# Side-chain edits in a minibinder against a DUF2958 family protein

The binder covers a mostly helical surface of a DUF2958 family protein from Methylococcaceae, where aliphatic side chains lie among polar and charged ones. The target sequence may represent one domain of the protein. All structures are computed, and every binding outcome is a prediction drawn from the modelled interface, not a measurement.

Target: MQSTTKKPTEFFPQSLAVRAARAATTIAPFISQEQAIAIANGMQGEDKNHFLQLAVDLADRVDSMPSTYEPDGKGDNATVYLHYFIGDSDWFITEKDENGGVDQAFGYAVLNGNDQFAELGDISIRELTYRGVELDLYFRPRPLAEIKVERERYAA

Starting binder, 90 residues: SSSEEERQQITTRLLFLLAVLYYLLVNDDDDDDDDEEEVIKELGDEIMDLMRRYNFELFDDDDGNLVLYDNVTGERYVVVDGAFRRRARR

Co-folded model of the target and the binder:
Amino acid sequence: MQSTTKKPTEFFPQSLAVRAARAATTIAPFISQEQAIAIANGMQGEDKNHFLQLAVDLADRVDSMPSTYEPDGKGDNATVYLHYFIGDSDWFITEKDENGGVDQAFGYAVLNGNDQFAELGDISIRELTYRGVELDLYFRPRPLAEIKVERERYAA
Amino acid sequence: SSSEEERQQITTRLLFLLAVLYYLLVNDDDDDDDDEEEVIKELGDEIMDLMRRYNFELFDDDDGNLVLYDNVTGERYVVVDGAFRRRARR
Repeated sequence: MQSTTKKPTEFFPQSLAVRAARAATTIAPFISQEQAIAIANGMQGEDKNHFLQLAVDLADRVDSMPSTYEPDGKGDNATVYLHYFIGDSDWFITEKDENGGVDQAFGYAVLNGNDQFAELGDISIRELTYRGVELDLYFRPRPLAEIKVERERYAA
Repeated sequence: SSSEEERQQITTRLLFLLAVLYYLLVNDDDDDDDDEEEVIKELGDEIMDLMRRYNFELFDDDDGNLVLYDNVTGERYVVVDGAFRRRARR
């Protein structure tokens, strides 16, 4: 008889539900109230595992993003972790504020589709979420240079 | 103002944490995970701390909804719809 009756908790990965619950604290400052309600409602429906996983994946993305720091010349080589959008305006976030704050993130803002005038600068995620700017929930992190190429292709 | 932006973020945080906590409590029938009990306590403590500090309340309304009430603004937020609560035993 080789069955084990019980394993120590530290040998099992945390359940998806536990991971999503811990993710909620991390991601809440980065999403608008409307999106938070939508995600939370999704967790109560037939697609609940999808929304639980979405929360975990988003928290992992936020945690992977470097904190705002003295500029070091990365420019277009910086990885974009978050994409916010409303209408023709887009914000591509490369760095979060220190200590989980959202007042002074950093990234590339394209206002009203005007790529000609877009540039890197400080971005207030708090202001974006307050104004209901939408977080692109399925955005895949990649260098800003690749995003600029993608935008040129769409404009063609 | 930054004060209004901060309060909206606290409200958003409370709504999200409450929904997740409710999910954990309802879907805990078939698992006695020690990590889950720990997270439930952590979420509960955080929710209670935020509600106390920012003057929010929870109550059930006449339709069975779980409602978050902001005592400062008078705003009411349905956290869990009564219909969803009846179906949560799946």

Binder helix 1 runs along this surface, from target Arg126 and Tyr130, past Ala24 and Ile27, to Ala17 and Lys48. Helix 2 meets target Gln14, Val18 and Arg22, while strand 3 and helix 3 reach target Gln33 and Gln44.

All edits are to the binder. Each variant is built on and compared with the baseline, the best design so far, and its edits are carried forward only where stated.

## Variant 1: p.Leu24Met

Binder Leu24, in helix 1, rests against target Ala17. According to the model, p.Leu24Met likely has no effect on binding. Methionine keeps that contact and also reaches target Val18, but one medium-sized hydrophobic residue apparently serves as well as the other.

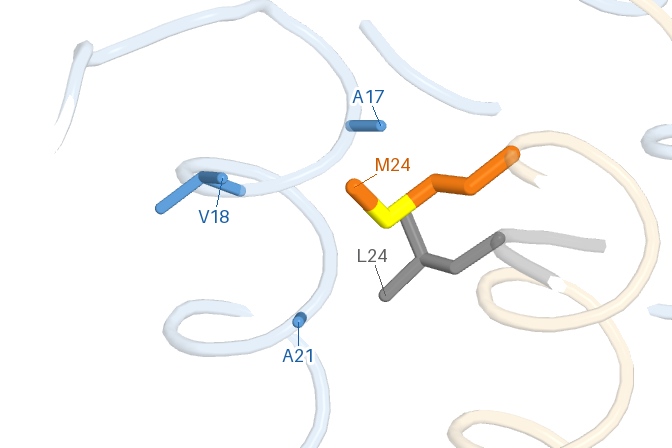
The p.Leu24Met edit beside target Ala17, Val18 and Ala21, with the old side chain gray, the new one orange and target residues blue. Dashes in these pictures mark polar contacts in a single prediction; some don't hold up in repeat predictions, and the text doesn't count them.

## Variant 2: p.Glu5Gly and p.Leu15Arg

In helix 1, binder Glu5 lies against target Arg126 and Tyr130, and binder Leu15 against target Ile37. Together these edits lower predicted affinity. Gly5 only grazes Tyr130, Arg15 still meets Ile37, and binder Asp81 gains a backbone hydrogen bond to target Gln44. The cost could come from glycine destabilizing the helix, from a charge beside an aliphatic residue, or from both.

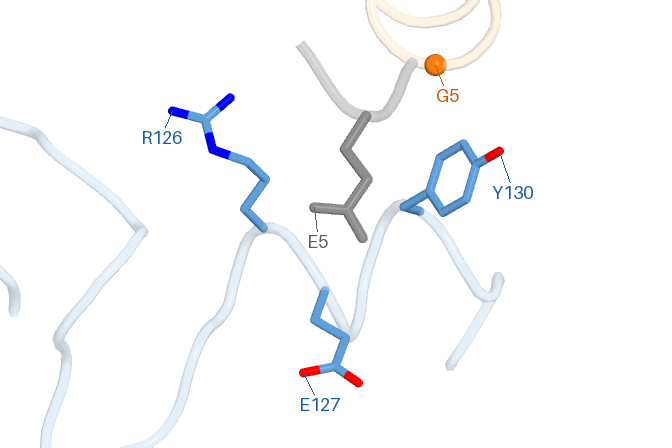
The p.Glu5Gly edit near target Arg126, Glu127 and Tyr130.

## Variant 3: p.Thr12Ala and p.Leu24Ala

Binder Thr12, in helix 1, lightly touches target Ala28, Ile31, Gln33 and Ala36, while binder Leu24 contacts target Ala17. The variant gives a large predicted affinity loss, and the model cannot place the binder reliably. Shortening both side chains may leave gaps along the helix face, although their separate effects are unknown.

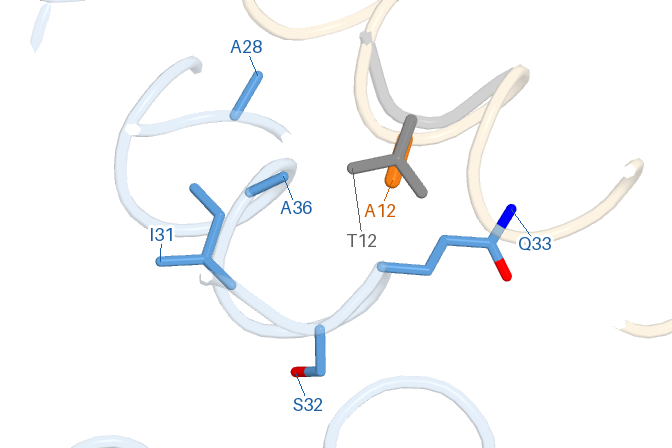
The p.Thr12Ala edit among target Ala28, Ile31, Ser32, Gln33 and Ala36.

## Variant 4: p.Leu17Phe and p.Leu43Ser

Binder Leu17 in helix 1 grazes target Ala24 and Thr25, and binder Leu43 in helix 2 grazes target Ala21. The model indicates that this pair likely weakens binding severely. No dependable complex emerges. Such light contacts hardly explain the loss; the bulkier ring or the small polar serine may instead disturb packing between the binder's helices.

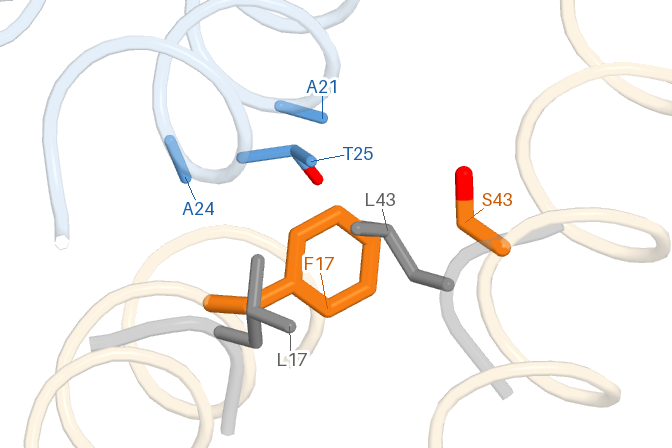
The p.Leu17Phe and p.Leu43Ser edits facing target Ala21, Ala24 and Thr25.

## Variant 5: p.Glu5Ile and p.Thr11His

In helix 1, binder Glu5 contacts target Arg126 and Tyr130, and binder Thr11 brushes target Gln33. These edits leave predicted affinity essentially unchanged. Both new residues reproduce the old contacts, and binder Tyr77 adds a hydrogen bond to Gln33. Position 5 therefore seems not to need a negative charge, despite the neighbouring arginine.

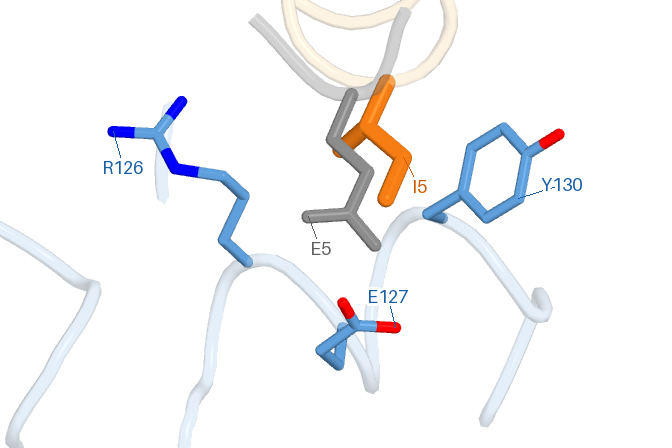
The p.Glu5Ile edit beside target Arg126, Glu127 and Tyr130.

## Variant 6: p.Glu6Asp and p.Leu24Met

Binder Glu6, in helix 1, makes marginal contact with target Arg126, and binder Leu24 sits against target Ala17. The predicted result is parity with the baseline. Asp6 forms a salt bridge with Arg126, Met24 again adds target Val18, and binder Gln9 meets target Pro29. The salt bridge may be worth little because water competes for charged groups at an interface edge.

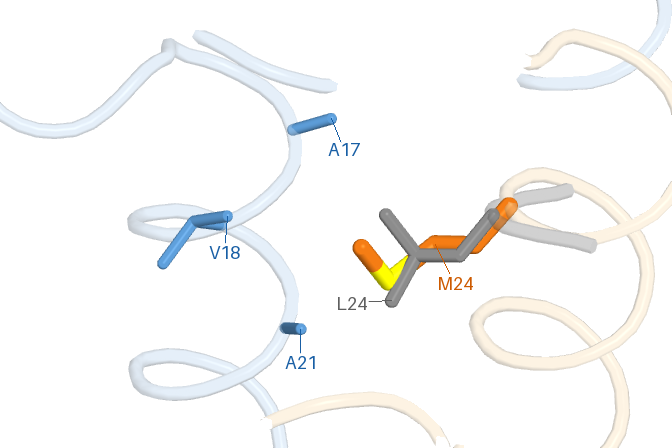
The p.Leu24Met edit with target Ala17, Val18 and Ala21.

## Variant 7: p.Phe16Gln

Binder Phe16, midway along helix 1, nestles among target Ala24, Ile27, Ala28 and Ile39. By the model's estimate, p.Phe16Gln likely diminishes binding sharply. The binding arrangement becomes uncertain. This pocket is lined with nonpolar side chains, so a flexible amide probably fills it poorly and finds little to replace its hydrogen bonds to water.

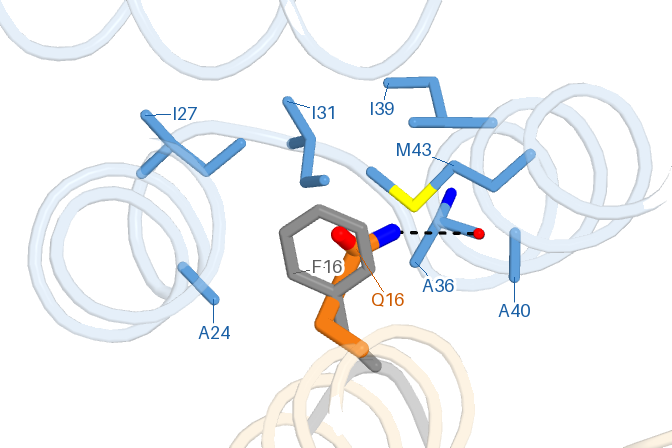
The p.Phe16Gln edit amid target Ala24, Ile27, Ile31, Ala36, Ile39, Ala40 and Met43.

## Variant 8: p.Glu6Ser and p.Leu15Gln

In helix 1, binder Glu6 skims target Arg126, and binder Leu15 leans on target Ile37. The two edits reduce predicted affinity. Ser6 has no persistent target contact, and Gln15 trades Ile37 for a hydrogen bond to target Gln33. Binder Glu4 also loses its hydrogen bond to target Tyr130, and binder Glu5 and Val20 lose contact with target Arg126 and Met43, respectively. Together with variant 2, this suggests a hydrophobic preference at position 15, though neither variant isolates it.

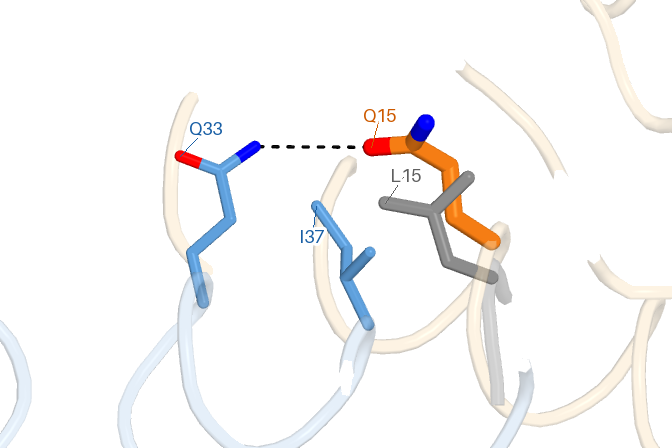
The p.Leu15Gln edit beside target Gln33 and Ile37.

## Variant 9: p.Asp34Tyr

Binder Asp34, in helix 2, has no stable contact with the target. In the model, p.Asp34Tyr likely leaves binding as it is. Tyrosine reaches target Phe12, and binder Gln9 touches target Pro29. The new aromatic contact may be too peripheral to contribute much.

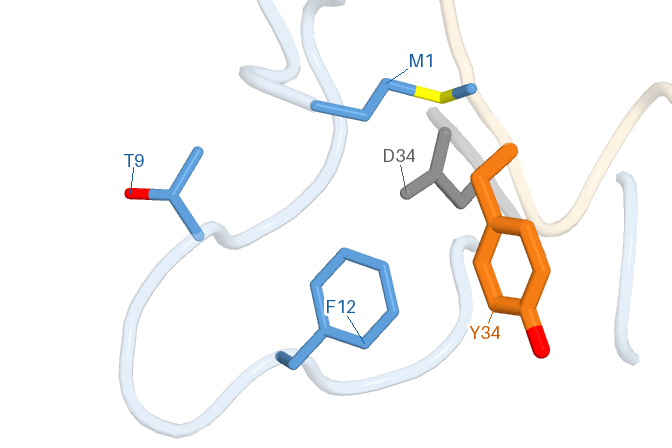
The p.Asp34Tyr edit near target Met1, Thr9 and Phe12.

## Variant 10: p.Phe84Leu

Binder Phe84, in helix 3, rests on target Gln44. Replacing it with leucine keeps predicted affinity about level. Leu84 contacts target Ile37 instead, and helix 1 changes partners. Binder Gln9 meets target Pro29, binder Thr12 hydrogen-bonds to target Gln33, and binder Tyr23 exchanges target Ala17 for Gln44. Binder Leu15 and Ala19 lose target Ile37 and Ala40, respectively. These gains and losses plausibly cancel.

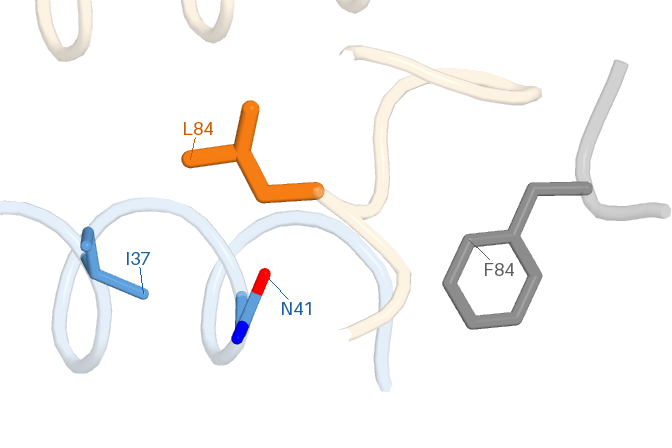
The p.Phe84Leu edit near target Ile37 and Asn41, with the old binder superimposed on the new pose.

## Variant 11: p.Phe16Ala and p.Val79Arg

Binder Phe16 occupies the pocket formed by target Ala24, Ile27, Ala28 and Ile39, while binder Val79, in strand 3, grazes target Gln44. The variant shows a steep predicted affinity loss, with no trustworthy placement of the binder. Alanine would leave the pocket largely empty, a likely cause given variant 7, but Arg79 may also contribute.

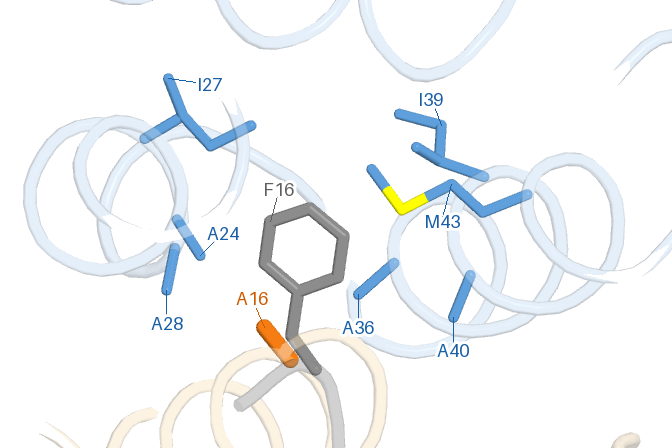
The p.Phe16Ala edit amid target Ala24, Ile27, Ala28, Ala36, Ile39, Ala40 and Met43.

## Variant 12: p.Phe16Trp

Here binder Phe16, which contacts target Ala24, Ile27, Ala28 and Ile39, is exchanged for a larger aromatic residue. The model suggests that p.Phe16Trp greatly weakens binding. Again, it finds no reliable arrangement. The indole is probably too large or awkwardly shaped; alongside the glutamine and alanine results, this implies that the pocket selects for fit as well as hydrophobicity.

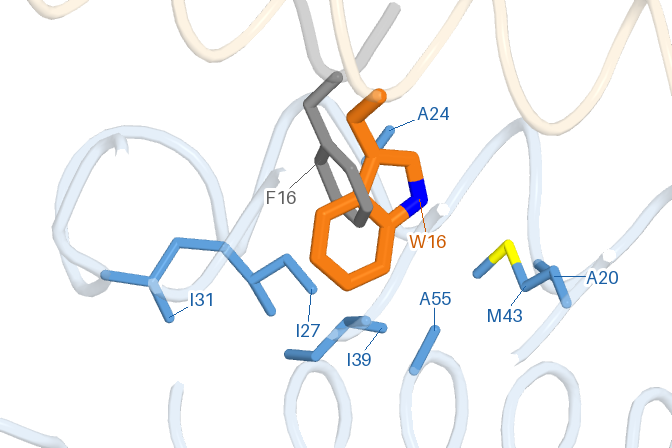
The p.Phe16Trp edit among target Ala20, Ala24, Ile27, Ile31, Ile39, Met43 and Ala55.

## Variant 13: p.Glu5Ser and p.Gln8Glu

Early in helix 1, binder Glu5 touches target Arg126 and Tyr130, and binder Gln8 also touches Tyr130. The combined edits make no appreciable difference to predicted affinity. Ser5 and Glu8 retain the same partners. As in variant 5, this end of the helix appears to accept varied chemistry while those contacts persist.

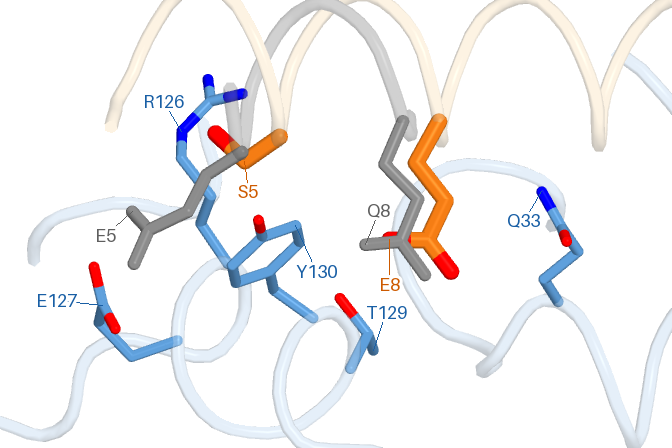
The p.Glu5Ser and p.Gln8Glu edits near target Gln33, Arg126, Glu127, Thr129 and Tyr130.

## Variant 14: p.Val80His

Binder Val80, in strand 3, makes faint contact with target Gln44. The variant returns predicted parity. His80 has no lasting target contact, and valine apparently offers little to lose. Elsewhere, binder Gln9 meets target Pro29, binder Tyr22 meets target Gln44, and binder Phe84 forms a backbone hydrogen bond to target Asn41, without evident benefit.

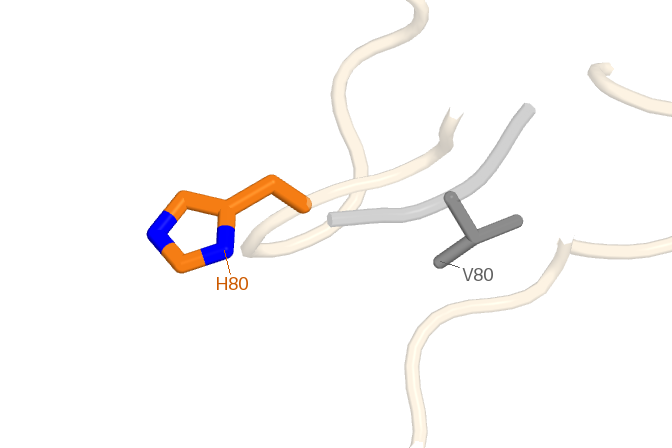
The p.Val80His edit, with the old binder superimposed on the new pose and no target residue near enough to be drawn.

## Variant 15: p.Asp35Glu

Binder Asp35, in helix 2, lies against target Gln14. From the model, p.Asp35Glu likely has no real effect on binding. The longer side chain keeps this contact and adds a hydrogen bond to Gln14, while binder Gln9 touches target Pro29. The new bond may merely replace one with water.

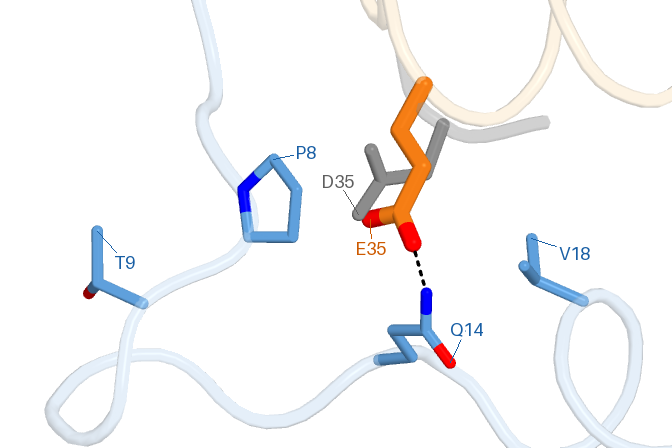
The p.Asp35Glu edit near target Pro8, Thr9, Gln14 and Val18.

## Variant 16: p.Tyr23Phe

Binder Tyr23, in helix 1, contacts target Ala17, Lys48 and Leu52. Removing its hydroxyl raises predicted affinity, and this variant becomes the baseline. Phe23 keeps Ala17 and Leu52 and meets target Met43 and Gln44 in place of Lys48. The ring probably settles more easily into these largely nonpolar surroundings without a polar group to satisfy. Binder Gln9 also contacts target Pro29, but this recurs in neutral variants and is unlikely to explain the gain.

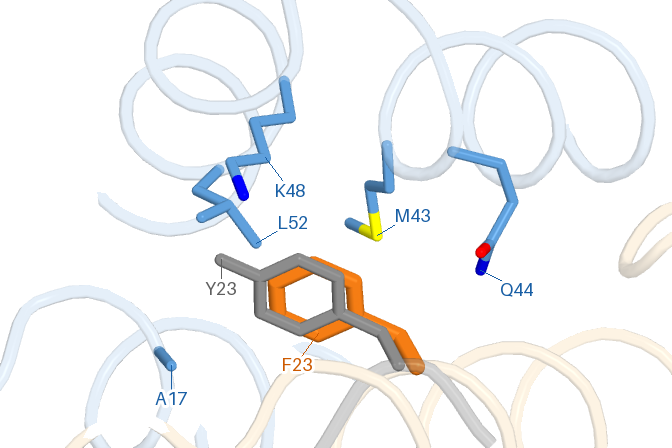
The p.Tyr23Phe edit among target Ala17, Met43, Gln44, Lys48 and Leu52.

## Variant 17: p.Ala19Gly and p.Val80Ile

In the Phe23 baseline, binder Ala19 in helix 1 just brushes target Ala40, and binder Val80 in strand 3 makes no consistent target contact. The variant gives a large predicted affinity gain, and both edits join the baseline. Gly19 forms a backbone hydrogen bond to target Gln44, and Ile80 lies against the same residue. Removing a methyl group may let Gln44 approach the helix backbone while the longer isoleucine supports it, but neither edit can be credited alone.

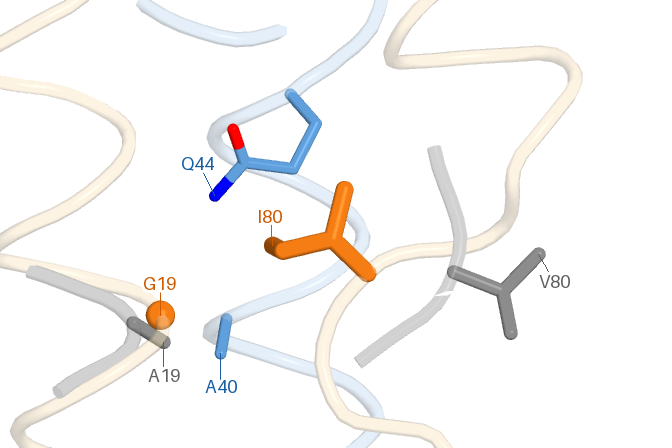
The p.Ala19Gly and p.Val80Ile edits beside target Ala40 and Gln44.

## Variant 18: p.Glu4Asn

Binder Glu4, near the start of helix 1, only skims target Tyr130 in the current baseline. The model indicates that p.Glu4Asn likely leaves binding unchanged, so the edit is not retained. Asn4 sits more closely against Tyr130, while binder Arg13 loses contact with target Ala28, changes that may offset each other.

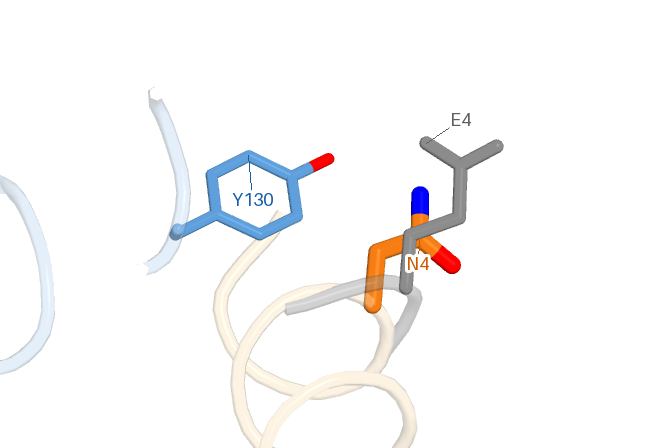
The p.Glu4Asn edit beside target Tyr130.

## Final design

The best design is variant 17, carrying p.Ala19Gly, p.Tyr23Phe and p.Val80Ile. Its interface is modelled with confidence, and it is predicted to bind far better than the starting binder.

Final binder: SSSEEERQQITTRLLFLLGVLYFLLVNDDDDDDDDEEEVIKELGDEIMDLMRRYNFELFDDDDGNLVLYDNVTGERYVVIDGAFRRRARR

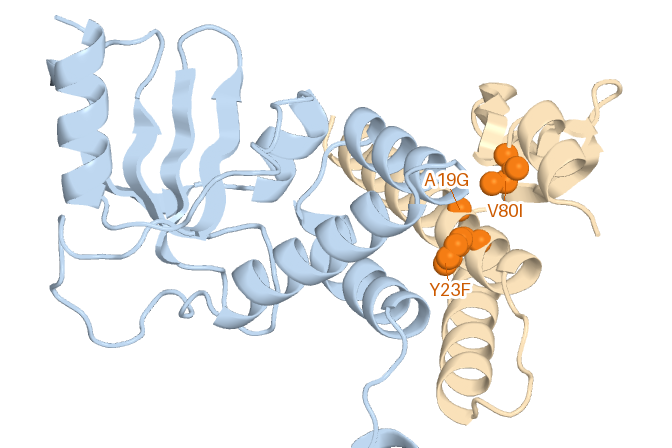
The whole final complex, with the target pale blue, the binder pale orange and side chains that differ from the start as orange spheres.

## What the target wants from a binder

The predictions favor a closely fitted hydrophobic face on helix 1. Binder position 16 calls for phenylalanine, which in the final design contacts target Ala24, Ile27, Ala28, Ile31, Ala36 and Ile39. Position 23 prefers phenylalanine to tyrosine, with its ring finally lying against target Ala17, Lys48 and Leu52. Binder Leu15, Leu17, Val20 and Leu24 complete this face, and methionine is also accepted at 24. Around target Gln44, the favored combination is glycine at binder position 19, whose backbone makes the hydrogen bond, with isoleucine at 80.

Polar contacts border this core. Binder Gln9 and Thr12 hydrogen-bond to target Arg126 and Gln33, respectively, and binder Glu38 and Glu42 form salt bridges with target Arg22. Binder positions 4, 5, 6, 8, 34, 35 and 84 tolerate some substitution, but extra peripheral contacts bring no predicted gain.

The predictions argue most directly against glutamine or tryptophan at binder position 16. With less certainty, because the edits come in pairs, they also disfavor alanine there, polar or charged residues at 15, shortening both 12 and 24, and combining phenylalanine at 17 with serine at 43.